The target is an anti-sigma factor antagonist from an unclassified Amycolatopsis.

Target sequence: MDQSPSWTAVGRDALLSYRTAHPEPGVAVVGIRGEMDLATAPLMADELAAVRRTGPERLVVDLGGVAFLSSAGIGALLKLDVECGRDGVDLALIPSEPVRRVLTLAGLTECFTIIEPPSEEADRRRLA

Starting nanobody: EVQLLESGGGLVQPGGSLRLSCAASGRTSSIKAMGWFRQAPGKGREFVATIVWSVGITYYGDSVKGRFTISRDNSKNTAYLQMNSLRAEDTAVYYCAALVSRYILVSDPDAFDYWGQGTQVTVSS

This is the structural model for those sequences.
Amino acid sequence: MDQSPSWTAVGRDALLSYRTAHPEPGVAVVGIRGEMDLATAPLMADELAAVRRTGPERLVVDLGGVAFLSSAGIGALLKLDVECGRDGVDLALIPSEPVRRVLTLAGLTECFTIIEPPSEEADRRRLA
Amino acid sequence: EVQLLESGGGLVQPGGSLRLSCAASGRTSSIKAMGWFRQAPGKGREFVATIVWSVGITYYGDSVKGRFTISRDNSKNTAYLQMNSLRAEDTAVYYCAALVSRYILVSDPDAFDYWGQGTQVTVSS
Repeated sequence: MDQSPSWTAVGRDALLSYRTAHPEPGVAVVGIRGEMDLATAPLMADELAAVRRTGPERLVVDLGGVAFLSSAGIGALLKLDVECGRDGVDLALIPSEPVRRVLTLAGLTECFTIIEPPSEEADRRRLA
Repeated sequence: EVQLLESGGGLVQPGGSLRLSCAASGRTSSIKAMGWFRQAPGKGREFVATIVWSVGITYYGDSVKGRFTISRDNSKNTAYLQMNSLRAEDTAVYYCAALVSRYILVSDPDAFDYWGQGTQVTVSS
């Protein structure tokens, strides 16, 4: 890693924060935590656009810490996907349980490359 | 289309270490993730570790966190599992697996498309 990650607040009251890491050349990973709602999603979209413009070959948005994803948040992710496609950037999303549920209900899982982390309940059932 | 060859298993004392390797061949450009699963006698396959190939993000089963490390060498199409602080309960056949779907279920063995033959790891005093 080229620097120690620290969380950067988005908007007032730190309801959303993010951090960026570069685990390999050409790869950017943006971790996001908190709530992507009407107030925070446009600001997060601006930050994601800034990372995209640094020219990575691949961008991973880790939404594992996102507790709430509104329609504005979905819009930010769709905008990012369109822009990454134009720039030739491979985009992948890592959902949290709430994000996965929202994307599934919206019929959008086929629109993205999705990485599903282990769920505590599913893992517990398989290990039993 | 994808073939996986495991190596590195064997007998080790408790507290010891082993390093497993899984070399992929064939249509390796299709691989989205590689992982390790293990099966002890009388049990189902347990998720051990997965690495998402292009980006290097890793996931671990709860029983191995802090002791095992998965890594990759893209130039050799090879995944590695470094197993430290081994315990008797780590005794199992370890299977390498590869996943080619863009929907990457990192811990679900049913989502993995290609499997190696398995390598025995035995931890005994």

All structures and outcomes here are computed predictions, and none has been confirmed by experiment.

The first mutant swaps isoleucine 57 to tyrosine in the binder's CDR2, and the modelled interface is essentially unchanged. Ile57 lies against the target's Val60 and Ile94, while tyrosine keeps Ile94 and trades Val60 for Val29. Elsewhere, binder Asp62 comes near the like-charged target Glu120. Exchanging one hydrophobic neighbour for another seems to bring no net gain, and the starting design remains the incumbent.

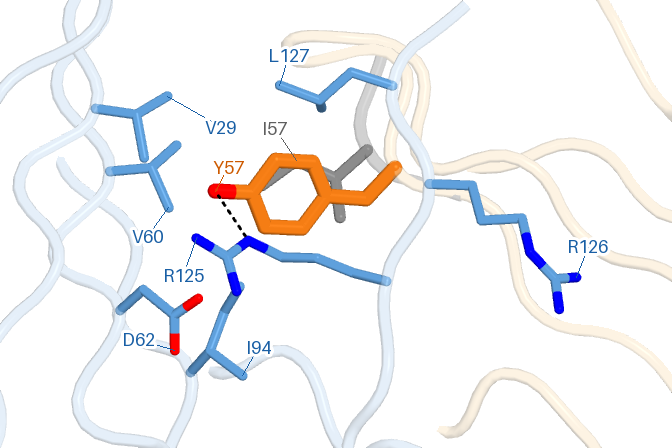
Isoleucine 57 to tyrosine, with the old side chain gray, the new one orange and target residues, including Val29, Val60 and Ile94, blue. In every panel, a dashed line is a polar contact in that particular model; the discussion ignores those that don't recur across predictions.

With tyrosine 59 to serine, also in CDR2, the modelled interface deteriorates sharply. Tyr59 rests on the target's Ile115, Pro117 and Pro118, whereas the mutant cannot be placed reliably on the target. Aromatic rings stack well against prolines, and serine is probably too small and polar to cover this patch. Tyrosine stays.

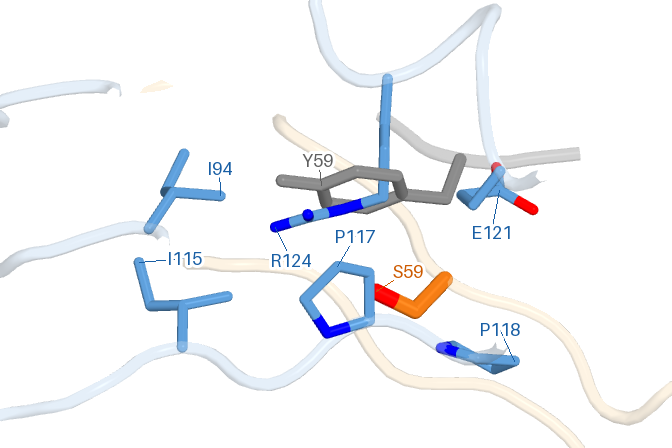
Tyrosine 59 to serine, shown with target Ile115, Pro117 and Pro118.

Swapping valine 106 to glycine in CDR3 makes the modelled interface deteriorate badly, so it is dropped. Val106 hydrogen-bonds backbone to backbone with target Glu116 and nestles against Glu116, Pro117 and Pro118. The mutant has no dependable pose. Glycine could make the same backbone bond in principle, so the likely costs are lost side-chain packing and a floppier loop.

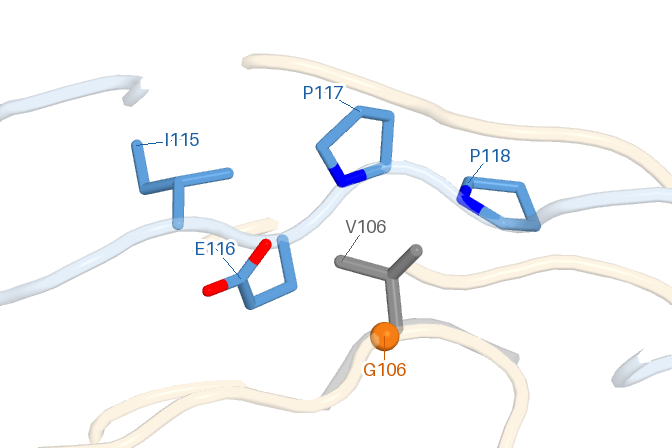
Valine 106 to glycine, beside target Glu116, Pro117 and Pro118.

The modelled interface also deteriorates steeply on changing isoleucine 104 to lysine. In the incumbent, this CDR3 residue pairs its backbone with target Ile114 and Glu116, as neighbouring beta strands do, and leans on Ile115. With lysine the binder's placement becomes uncertain, plausibly because a charge is costly to bury against a hydrophobic side chain. Isoleucine is retained.

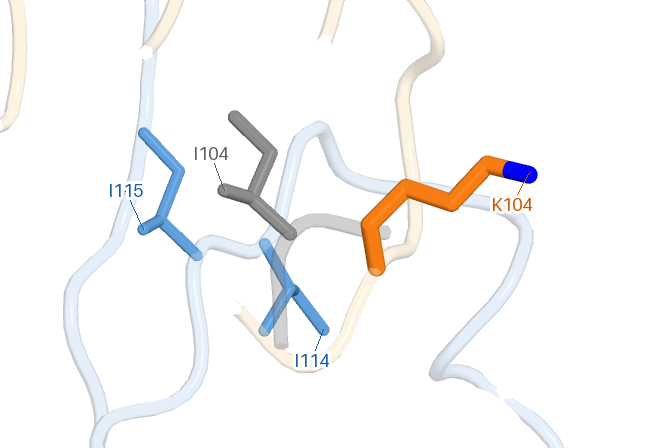
Isoleucine 104 to lysine, next to target Ile114 and Ile115.

Next comes valine 52 to tyrosine in CDR2, where the modelled interface deteriorates severely and the incumbent stands. Val52 is another binder residue touching target Ile115. The mutant gives no trustworthy arrangement to inspect, but a reasonable guess is that the large ring cannot fit where the compact valine sits.

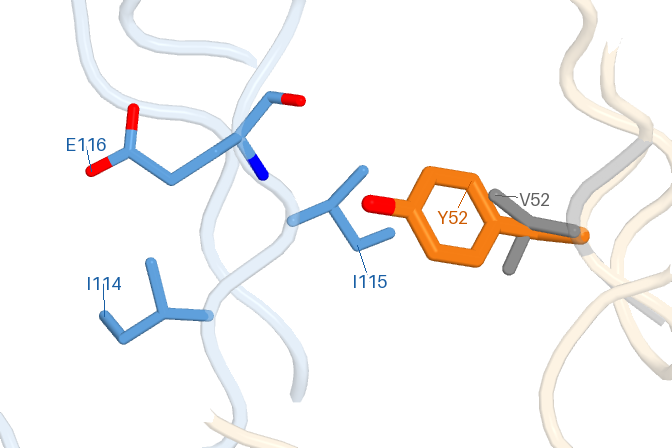
Valine 52 to tyrosine, laid onto the earlier design's pose, with target Ile114, Ile115 and Glu116.

When the swap is isoleucine 104 to asparagine, the modelled interface again deteriorates greatly, and the mutant is discarded. No credible pose replaces the pairing with target Ile114 and Glu116 or the contact with Ile115. Asparagine is neutral and near isoleucine in size, so charge alone cannot explain both results at 104. Together they suggest a need for a hydrophobic side chain that favors an extended backbone.

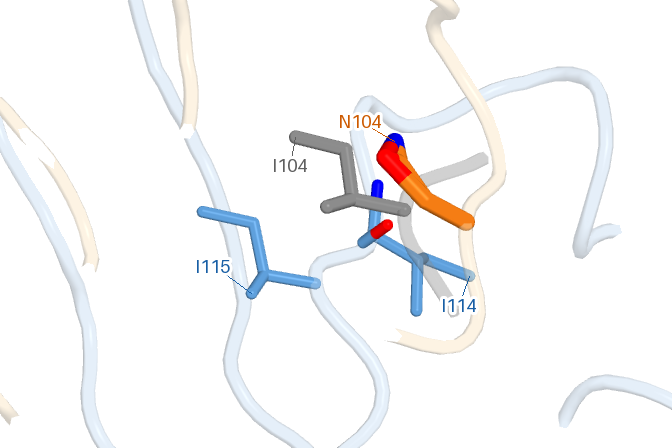
Isoleucine 104 to asparagine, with target Ile114 and Ile115.

Serine 107 to glutamate, in CDR3, leaves the modelled interface about level, so the incumbent keeps its place. Ser107 touches target Pro118 and hydrogen-bonds to Arg126, while glutamate retains only Pro118. Binder Tyr59 picks up target Glu121, but like charges also draw together: binder Asp62 with target Glu120, and binder Lys65 with target Arg124. The gains and losses may simply cancel.

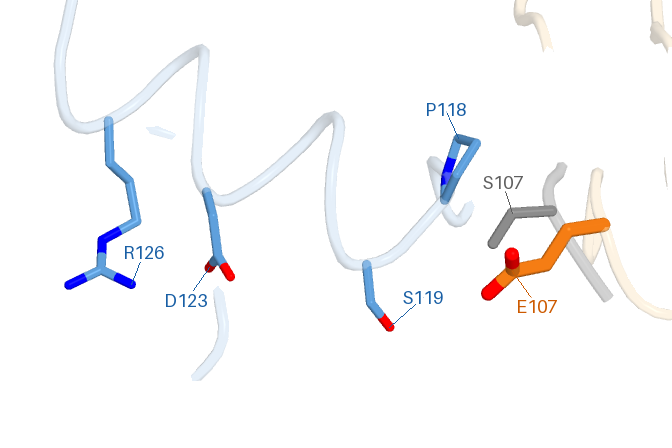
Serine 107 to glutamate, among target Pro118, Ser119, Asp123 and Arg126.

Changing tyrosine 59 to leucine causes a large deterioration in the modelled interface and is not kept. Where tyrosine covers target Ile115, Pro117 and Pro118, the leucine mutant has no well-defined position on the target. Hydrophobicity alone is apparently insufficient here, which points to the reach and flat face of the ring.

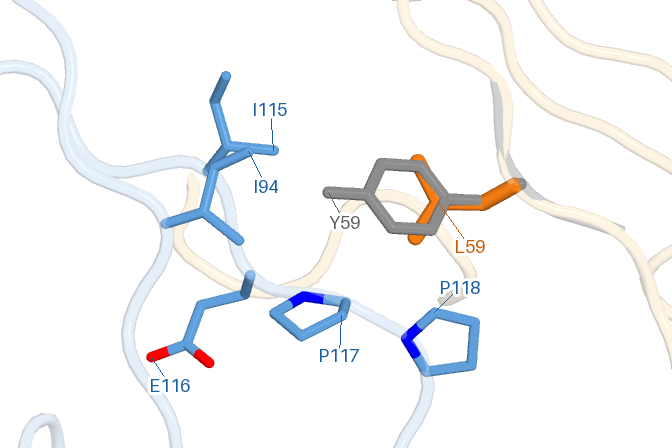
Tyrosine 59 to leucine, superimposed on the earlier design's pose, with target Ile115, Pro117 and Pro118.

With proline 109 to asparagine in CDR3, the modelled interface improves, and this mutant becomes the incumbent. Pro109 sits against target Arg126, whereas Asn109 makes no consistent contact with the target. The contacts therefore do not explain the gain. Releasing proline's backbone constraint might let the loop settle better, but that is conjecture.

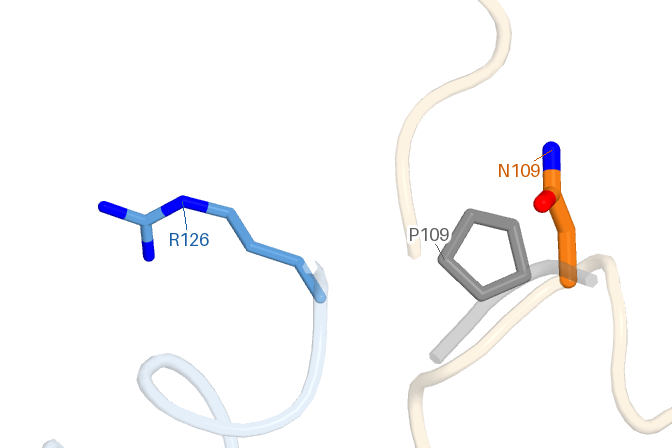
Proline 109 to asparagine, shown with target Arg126.

On that background, leucine 105 to serine improves the modelled interface further and is carried forward. Leu105, in CDR3, presses against target Glu116, which serine only grazes. Side chains alternate sides along a strand, so 105 probably faces away from the hydrophobic contacts of its neighbours 104 and 106. A small polar residue may suit that spot beside a carboxylate better than a greasy one.

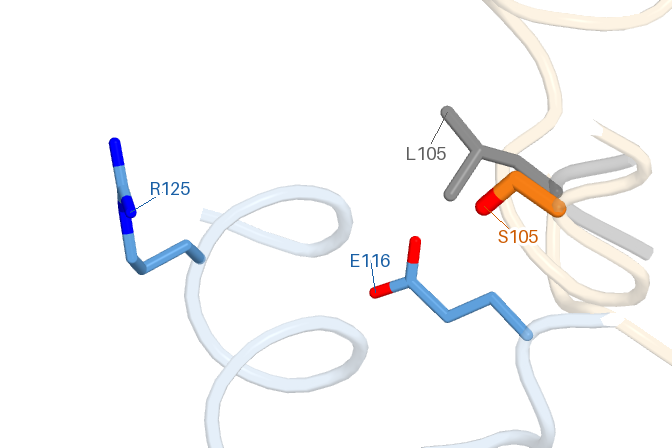
Leucine 105 to serine, with target Glu116 and Arg125.

The modelled interface deteriorates when the new incumbent takes the swap serine 107 to glutamine, so serine stays. By this stage Ser107 contacts only target Pro118, without its earlier bonds to Arg126, and glutamine does the same. Nothing in those contacts accounts for the decline, though the longer side chain evidently finds no new partner.

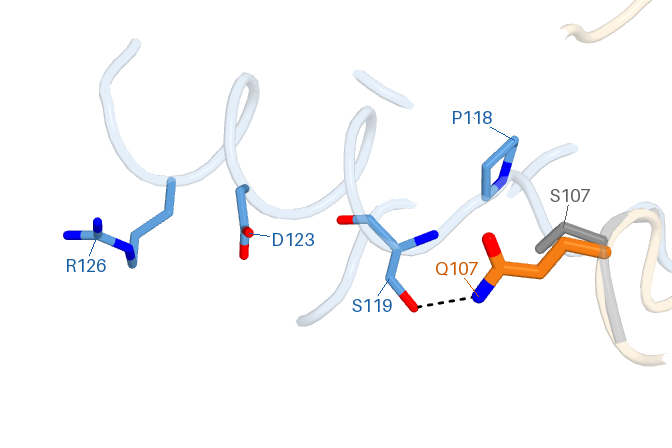
Serine 107 to glutamine, near target Pro118, Ser119, Asp123 and Arg126.

Tyrosine 59 to phenylalanine makes the modelled interface deteriorate and is set aside. Phe59 still covers target Ile115, Pro117 and Pro118, and the loss is milder than with serine or leucine, which supports a role for the ring. The hydroxyl seems to matter as well, although the contacts do not show how.

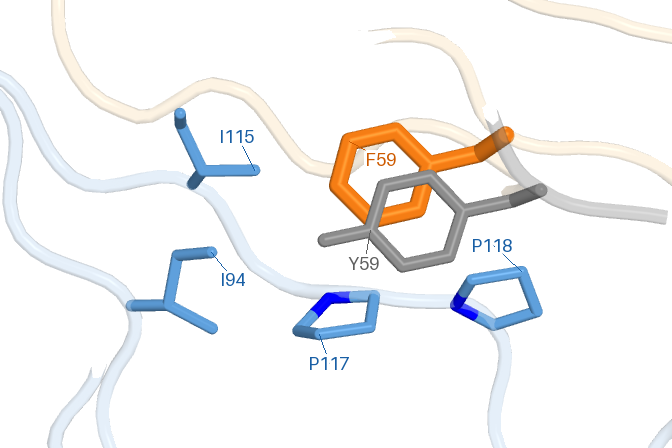
Tyrosine 59 to phenylalanine, alongside target Ile94, Ile115, Pro117 and Pro118.

Serine 107 to glutamate returns, now in a binder carrying Asn109 and Ser105, and this time the modelled interface deteriorates. Glu107 keeps target Pro118 and adds hydrogen bonds to the backbone and side chain of Ser119. Binder Tyr59 again reaches target Glu121, and binder Lys65 again nears target Arg124. That repulsion or the extra bulk may outweigh the new bonds, and the swap is rejected. Since it is neutral in the starting design, its effect appears to depend on the surrounding loop.

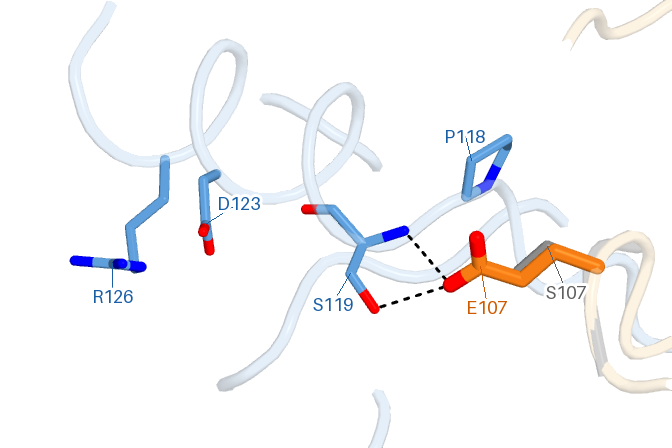
Serine 107 to glutamate, drawn with target Pro118, Ser119, Asp123 and Arg126.

Swapping valine 55 to phenylalanine in CDR2 improves the modelled interface, giving a new incumbent. Val55 touches target Val27, Arg58 and Val60. The ring gives up Val27, holds the others and extends to Asp90, Leu91 and Ala92. Broader coverage of these strands probably more than pays for a hydrogen bond lost between binder Arg102 and the backbone of target Cys111.

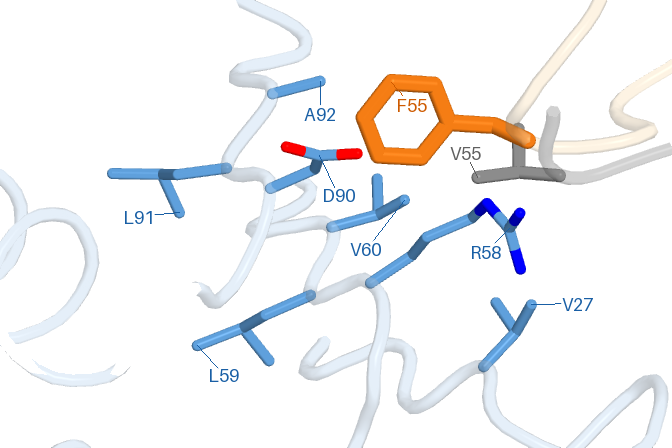
Valine 55 to phenylalanine, with target Val27, Arg58, Val60, Asp90, Leu91 and Ala92.

For tyrosine 59 to arginine, the modelled interface deteriorates drastically, and the incumbent is unchanged. The packing against target Ile115, Pro117 and Pro118 gives way to a complex too uncertain to interpret. Arginine has length and a flat tip, but its charge and flexibility presumably make it a poor substitute for an aromatic ring on this nonpolar patch.

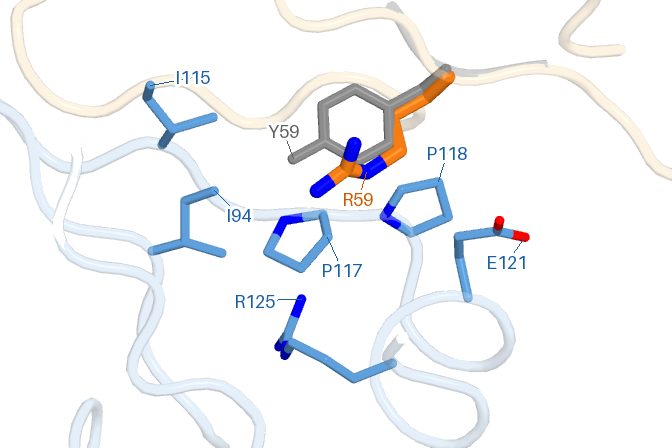
Tyrosine 59 to arginine, with target Ile115, Pro117, Pro118, Glu121 and Arg125.

The best design overall combines proline 109 to asparagine, leucine 105 to serine and valine 55 to phenylalanine. Its modelled interface is greatly improved over the start and is predicted with confidence.

Final nanobody: EVQLLESGGGLVQPGGSLRLSCAASGRTSSIKAMGWFRQAPGKGREFVATIVWSFGITYYGDSVKGRFTISRDNSKNTAYLQMNSLRAEDTAVYYCAALVSRYISVSDNDAFDYWGQGTQVTVSS

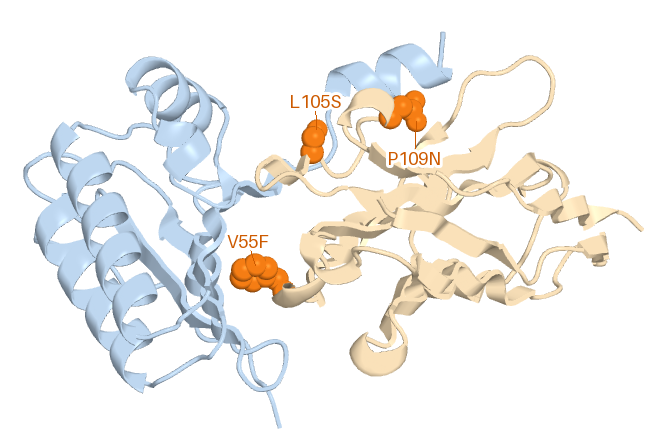
The whole final complex, with the target pale blue, the binder pale orange and the side chains that differ from the start as orange spheres.

The predictions favor a binder that pairs its CDR3 backbone with the target strand from Ile114 to Glu116 and covers Ile115, Pro117 and Pro118 with well-fitted hydrophobic groups. On the binder, that means beta-branched Ile104 and Val106, a compact valine at 52 and an aromatic ring at 59, where tyrosine beats phenylalanine. Position 55 benefits from a larger ring that reaches target Asp90 through Ala92. Polar links from binder Arg72 to target Glu24, Arg102 to Thr113 and Tyr103 to Glu116 are present in both the starting and final models, though no swap tests them.

Around that core, the predictions prefer modest polar side chains on the binder: serine at 105 and 107, and asparagine at 109. They argue against polar or charged residues at 104, glycine at 106, a bulky ring at 52 and loss of the ring at 59. Longer polar side chains at 107 are neutral at best, even when they add hydrogen bonds.